The target is a Nudix hydrolase domain-containing protein from the fungus Coemansia, and the sequence used here may be just one domain of it. The site spans several strands and their neighbouring loops and helices, where exposed hydrophobic side chains sit among charges of both signs.

Target sequence: MLYPANELLFSAGAVVFDKARKQVLTIVSTDELRGIEEVMFPKGRIEKGESPEDAAVREVREETGARCNLWPGLMALETRYNAKVLKTKVMYWYAATLVEMGDQQLDKNEKLTIRWVDVDNADSVLSFEEDRELLRVCLCTAAANTEDTSSA

The binder is a nanobody, which starts as: EVQLVESGGGLVQPGGSLRLSCAASGSTFSRYLNAWYRQAPGKGRELVAGIFPGGRTNYADSVKGRFTISRDNAKNTLYLQMNSLRPEDTAVYYCAFLPLRRLVEEPDDYWGQGTLVTVSS

Numbering runs sequentially along each chain and follows no antibody scheme. Every structure and every effect on binding described here is computed, not measured.

In the starting model, CDR3 makes most of the contacts. Its Arg101 forms a salt bridge with target Glu110, its Arg102 with target Glu78 and Asp131, and its Glu105, Asp108 and Asp109 with target Lys89, Lys84 and Arg34, respectively. Binder Phe52, Leu100 and Leu103 gather around target Phe128, while binder Tyr37 and Leu98 lie against target Arg34.

The first variant combines R31L in CDR1 with R102Y in CDR3, and it scores below the starting design. Binder Arg31 only grazes target Tyr81, whereas Arg102 has its salt bridges and rests on target Met40 and Phe128. The variant cannot be docked reliably, so lost charge pairing at 102 is a plausible cause but an unproven one.

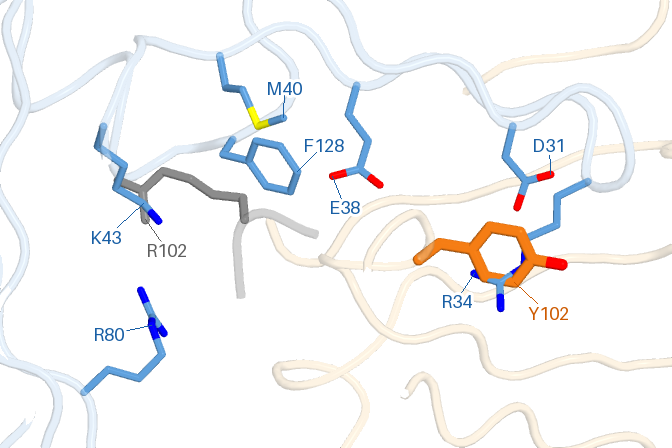
R102Y is laid onto the earlier design's pose, with the old side chain in gray, the new one in orange, and target residues including Glu38, Met40 and Phe128 in blue. These views use one predicted model apiece and draw its polar contacts as dashes; the description keeps to bonds found in a majority of the models.

With L98W in CDR3, predicted affinity is lower. Binder Leu98 sits against target Arg34, and no dependable pose emerges with tryptophan there. The much larger indole may simply not fit.

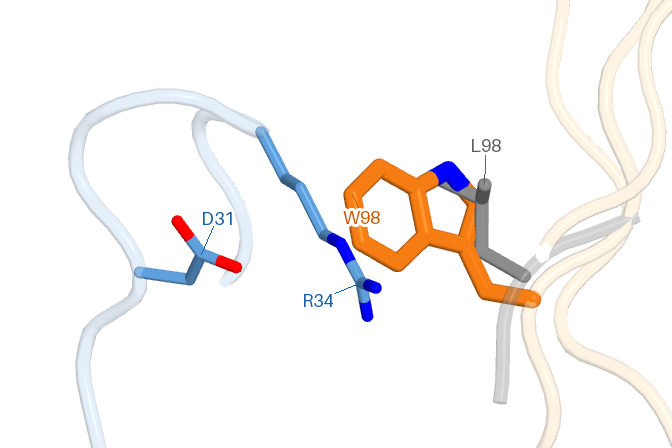
L98W is overlaid on the earlier pose beside target Asp31 and Arg34.

Pairing R31H with E105Y in CDR3 gives what is expected to be a weaker binder. Tyrosine cannot replace the salt bridge from binder Glu105 to target Lys89, which looks a greater loss than the glancing contact at 31. The binding mode is uncertain, though, and the swaps cannot be separated.

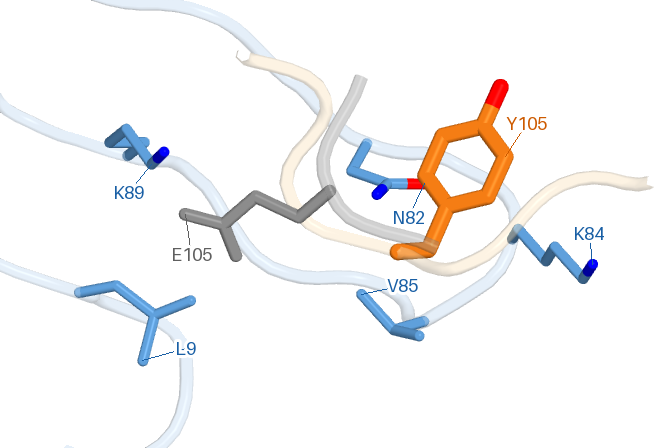
E105Y is placed on the earlier pose near target Asn82, Lys84, Val85 and Lys89.

F52H in CDR2, together with L100N in CDR3, is predicted to be damaging. Both original side chains touch target Phe128, and binder Phe52 also meets target Ile36 and Ser127. Polar replacements probably cover this greasy patch poorly, although there is no trustworthy pose to check.

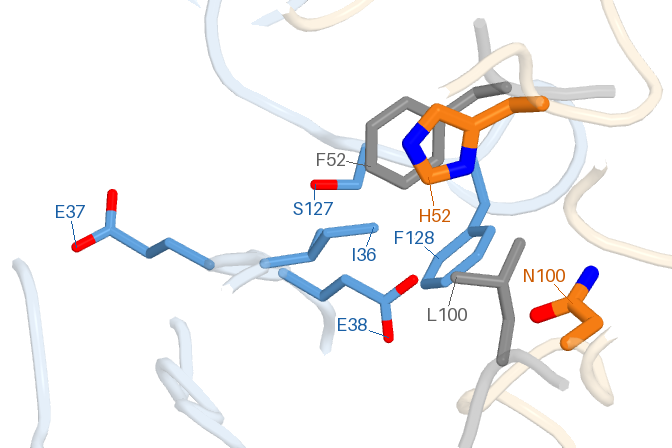
F52H and L100N are shown with target Ile36, Glu38, Ser127 and Phe128.

The variant with R102T and D109W is inferior by the score. It removes the charges that pair with target Glu78 and Asp131 on one side and target Arg34 on the other. Its placement is unresolved, and either loss could be responsible.

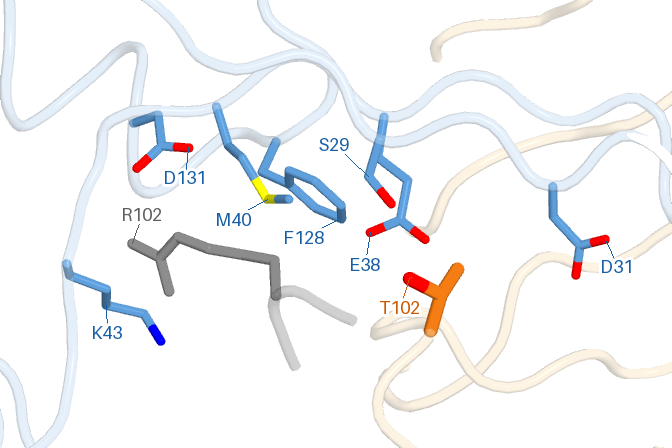
R102T is superposed on the earlier pose among target Glu38, Met40, Phe128 and Asp131.

L103H with D109A, both in CDR3, scores below the starting design. One swap puts a more polar group where leucine touches target Phe128, and the other gives up the salt bridge to target Arg34. With no reliable model of the complex, the cost cannot be divided between them.

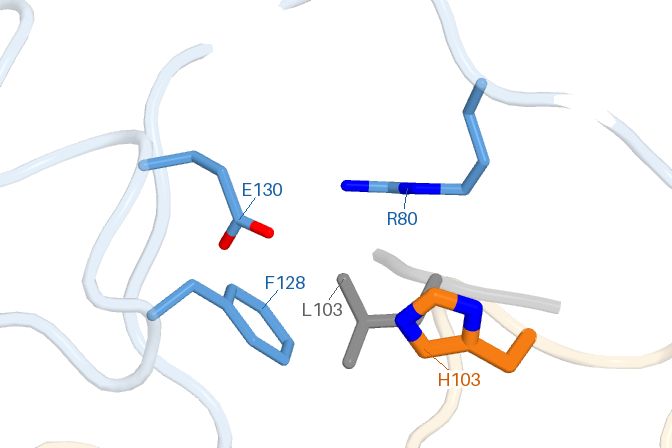
L103H is shown beside target Arg80, Phe128 and Glu130.

L103F alone is expected to make a far stronger binder, and this variant becomes the running best. Where leucine reaches only target Phe128, phenylalanine also lies against target Arg80 and Glu130. A broad, flat ring suits aromatic and guanidinium neighbours, and the added packing apparently outweighs a lost backbone hydrogen bond between binder Arg102 and target Glu38.

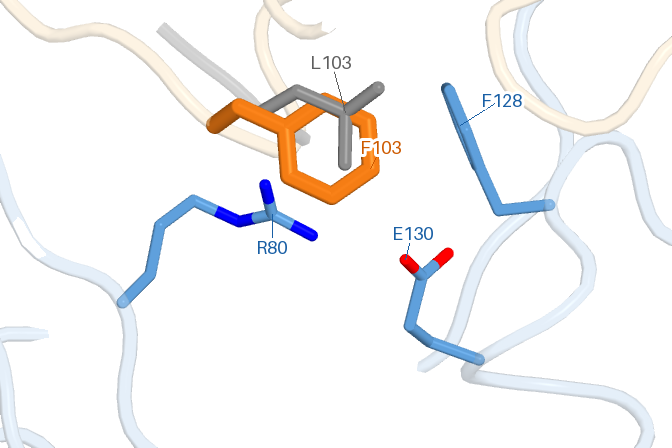
L103F is shown beside target Arg80, Phe128 and Glu130.

On that background, R56N in CDR2 plus R102H gives a much lower predicted affinity. In the running best, binder Arg56 hydrogen-bonds to the backbone of target Asp123, Ser124 and Leu126, and binder Arg102 still pairs with its acids. Shorter, largely neutral side chains are unlikely to do either job, but the variant has no settled pose to show which matters.

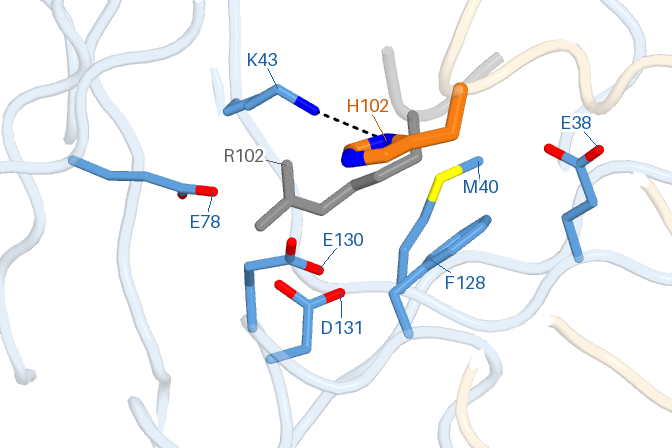
R102H appears among target Met40, Lys43, Glu78, Phe128 and Asp131.

E105D with E106F in CDR3 scores about level with the running best, and the pair is not kept. Binder Asp105 holds the salt bridge to target Lys89 but lacks the one Glu105 now makes to target Arg45. Binder Phe106 lies on target Asn82 and Lys84, where glutamate only brushes Lys84 and Val85. Gains and losses may cancel.

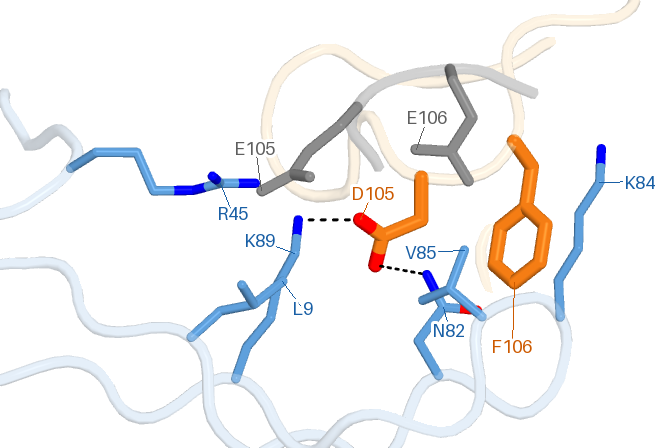
E105D and E106F are drawn with target Arg45, Asn82, Lys84, Val85 and Lys89.

R31F with E105D is superior by the score, and both swaps are carried forward. Binder Arg31 has no steady partner, whereas Phe31 rests on target Arg80, Tyr81 and Asn82. Binder Asp105 keeps the salt bridges to target Arg45 and Lys89, and CDR3 gains backbone hydrogen bonds to target Glu38, Lys43 and Lys89. The new ring is a tempting explanation, but this variant does not isolate it.

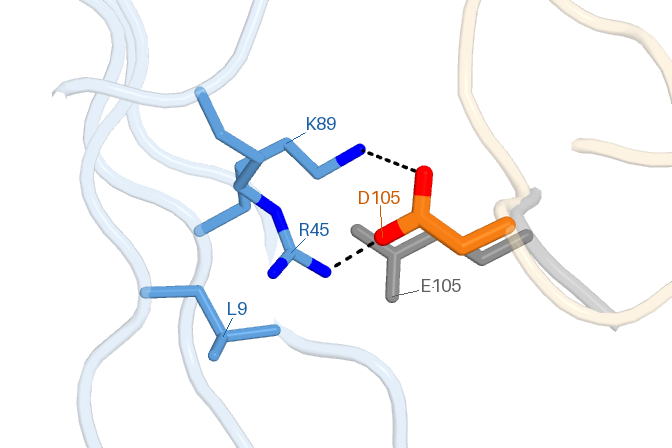
E105D is drawn with target Leu9, Arg45 and Lys89.

R102Y, now on its own, scores below the running best. Tyrosine preserves the backbone hydrogen bonds and the packing against target Met40, Phe128 and Asp131, and even reaches target Glu130. What disappears is the ion pairing with target Glu78 and Asp131, which suggests that this position needs positive charge as well as bulk.

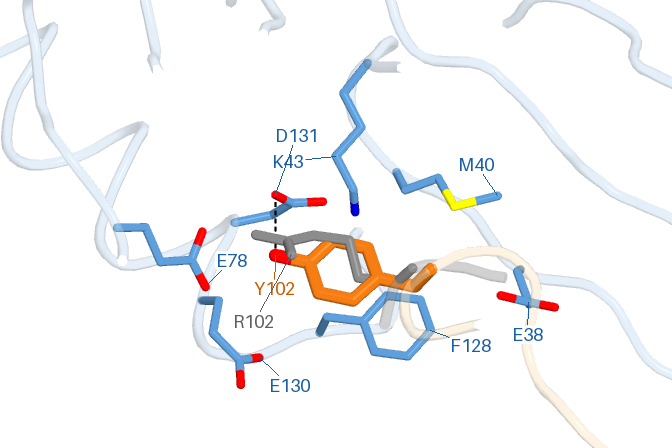
R102Y appears among target Met40, Glu78, Phe128, Glu130 and Asp131.

Combining R101K with F103R is predicted to be severely damaging. Binder Arg101 now bridges target Glu63 and Glu110 while lying on target Met40 and Leu112, and lysine keeps the charge without the forked guanidinium. At 103, arginine would bring a positive charge toward target Arg80. Both explanations are conjecture, since the variant finds no convincing pose.

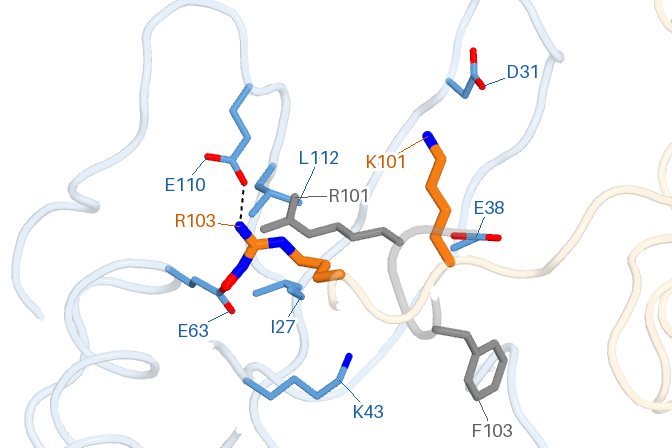
R101K and F103R are shown with target Glu38, Lys43, Glu63, Glu110 and Leu112.

The single swap L98E is expected to give a much weaker binder. One might expect glutamate to pair with target Arg34, but it loses leucine's contact there and ends up near the like charge of target Asp31. Binder Tyr37 also loses its hydrogen bond to the target's Arg34 backbone, and binder Leu100 and Arg102 lose contacts with target Glu38. Repulsion and lost packing probably unsettle the whole neighbourhood.

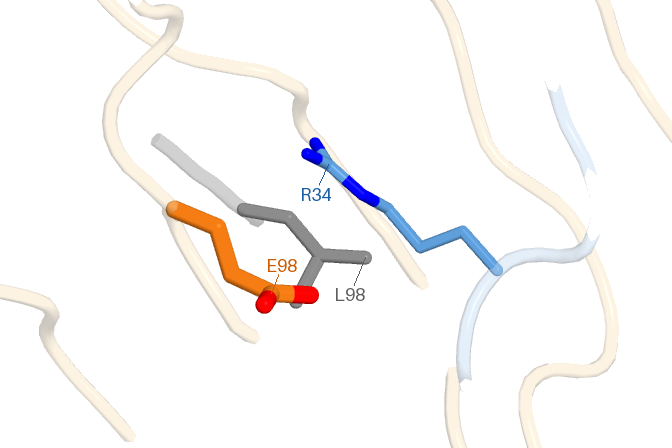
L98E is shown next to target Arg34.

Predicted affinity is lower for F103L with D109L. Leucine at 103 still touches target Arg80 and Phe128, but gives up target Glu130 and the backbone hydrogen bond to target Lys89. Leucine at 109 merely skims target Leu33 instead of pairing with target Arg34, and binder Tyr37 stops packing against that arginine. Either swap could account for the drop.

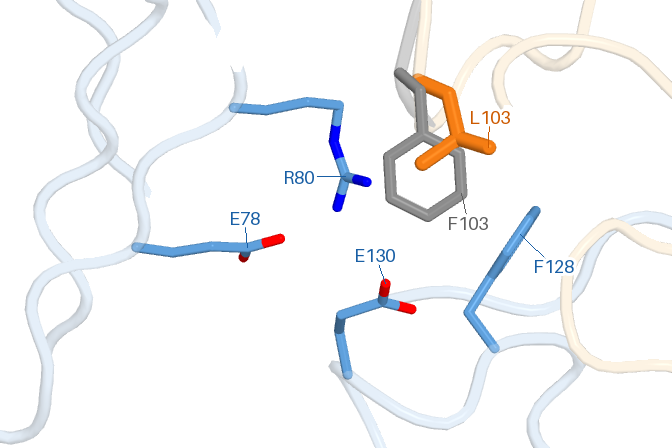
F103L is drawn with target Glu78, Arg80, Phe128 and Glu130.

V104S with E106F, both in CDR3, scores above the running best and takes its place. Binder Val104 has no lasting contact, while serine hydrogen-bonds to target Lys89. At 106, glutamate's contact with target Val85 gives way to a ring lying on target Arg80 and Asn82. Binder Asp105 also trades target Arg45 for a salt bridge to Arg80 and a backbone hydrogen bond to Asn82, while backbone bonds to target Lys43 and Lys89 are lost. The benefit may come from this stretch of loop resettling as a whole.

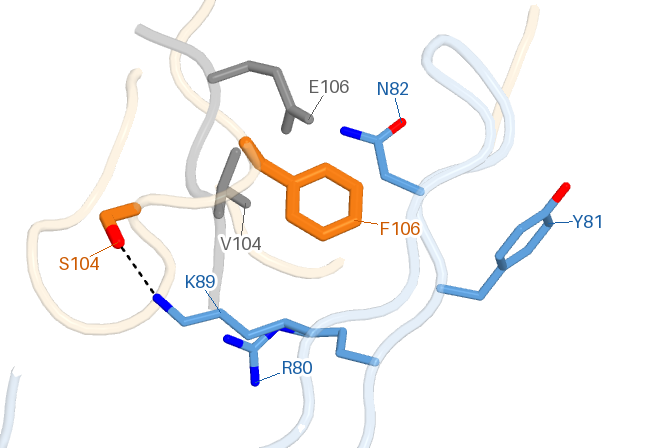
E106F and V104S are shown with the old binder laid onto the new pose, near target Arg80, Tyr81, Asn82 and Lys89.

L33F in CDR1 is predicted to be advantageous, and it is kept. Both side chains rest on target Ile36, and the only other change brings binder Arg102 near the like charge of target Lys43. The contacts do not explain the gain, though the larger ring may cover the isoleucine more fully.

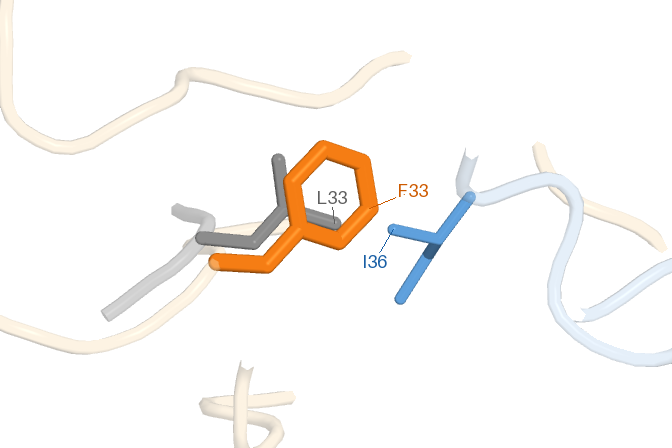
L33F is shown against target Ile36.

R56Q with R101D is far inferior by the score. Binder position 56 makes only glancing contacts before and after. At 101, aspartate picks up a hydrogen bond to target Ser29, but loses the salt bridges to target Glu63 and Glu110 and the packing on Met40 and Leu112, and it sits close to the target's negative Glu38. Charge reversal in such an acidic spot is the likelier cause, although it is not tested alone.

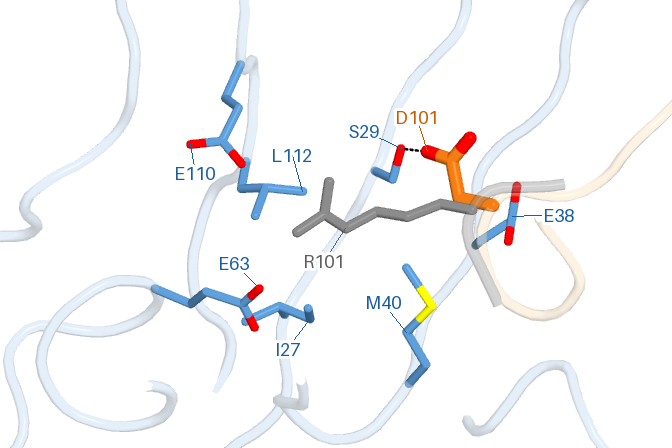
R101D appears among target Ser29, Glu38, Met40, Glu63, Glu110 and Leu112.

F31L scores below the running best. Leucine still touches target Arg80, but binder Asp105 lets go of target Arg80 and Asn82 to pair with target Lys89, and binder Ser104 loses its hydrogen bond to that lysine. The ring at 31 may help hold the target's arginine where CDR3 can use it.

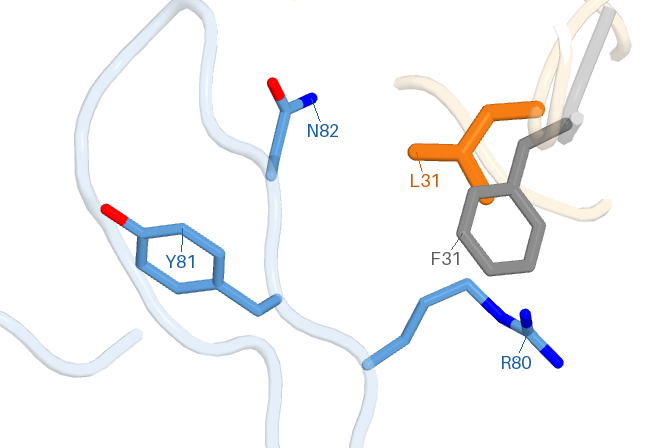
F31L is drawn with target Arg80, Tyr81 and Asn82.

The best design overall carries R31F, L33F, L103F, V104S, E105D and E106F. Its interface is modelled with confidence, and it is expected to be a far stronger binder than the starting nanobody.

Final sequence: EVQLVESGGGLVQPGGSLRLSCAASGSTFSFYFNAWYRQAPGKGRELVAGIFPGGRTNYADSVKGRFTISRDNAKNTLYLQMNSLRPEDTAVYYCAFLPLRRFSDFPDDYWGQGTLVTVSS

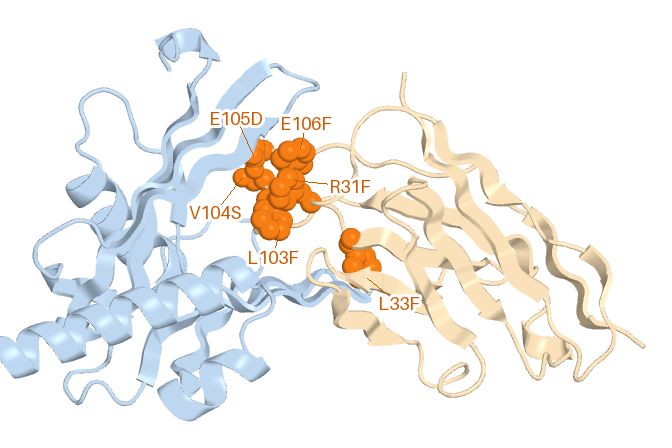
The whole final complex is shown with the target in pale blue, the binder in pale orange, and the side chains that differ from the start as orange spheres.

Against this target, the predictions favor a CDR3 with arginine at 101, facing target Glu63 and Glu110, and at 102, facing target Glu78 and Asp131. Around that charged core they favor aromatic surface: phenylalanine at binder 103 against target Phe128, Arg80 and Glu130, at 31 against target Arg80, and at 33 against target Ile36. At each of these positions it scores above leucine in a direct comparison. Binder Ser104 and Phe106 are favored as a pair, and an acid at 105 suits the nearby target Arg80 and Lys89, with no clear preference shown between aspartate and glutamate.

The predictions also favor keeping leucine at binder 98 against target Arg34. The case for hydrophobic residues at 52 and 100 and for aspartate at 109 is softer, because those positions change only in paired swaps, and the contacts of binder Tyr37, Leu47 and Asp108 go untested. What the predictions discourage is removing or reversing the central positive charges, putting an acid or a bulky ring at 98, and replacing the hydrophobic side chains around target Phe128 with polar ones.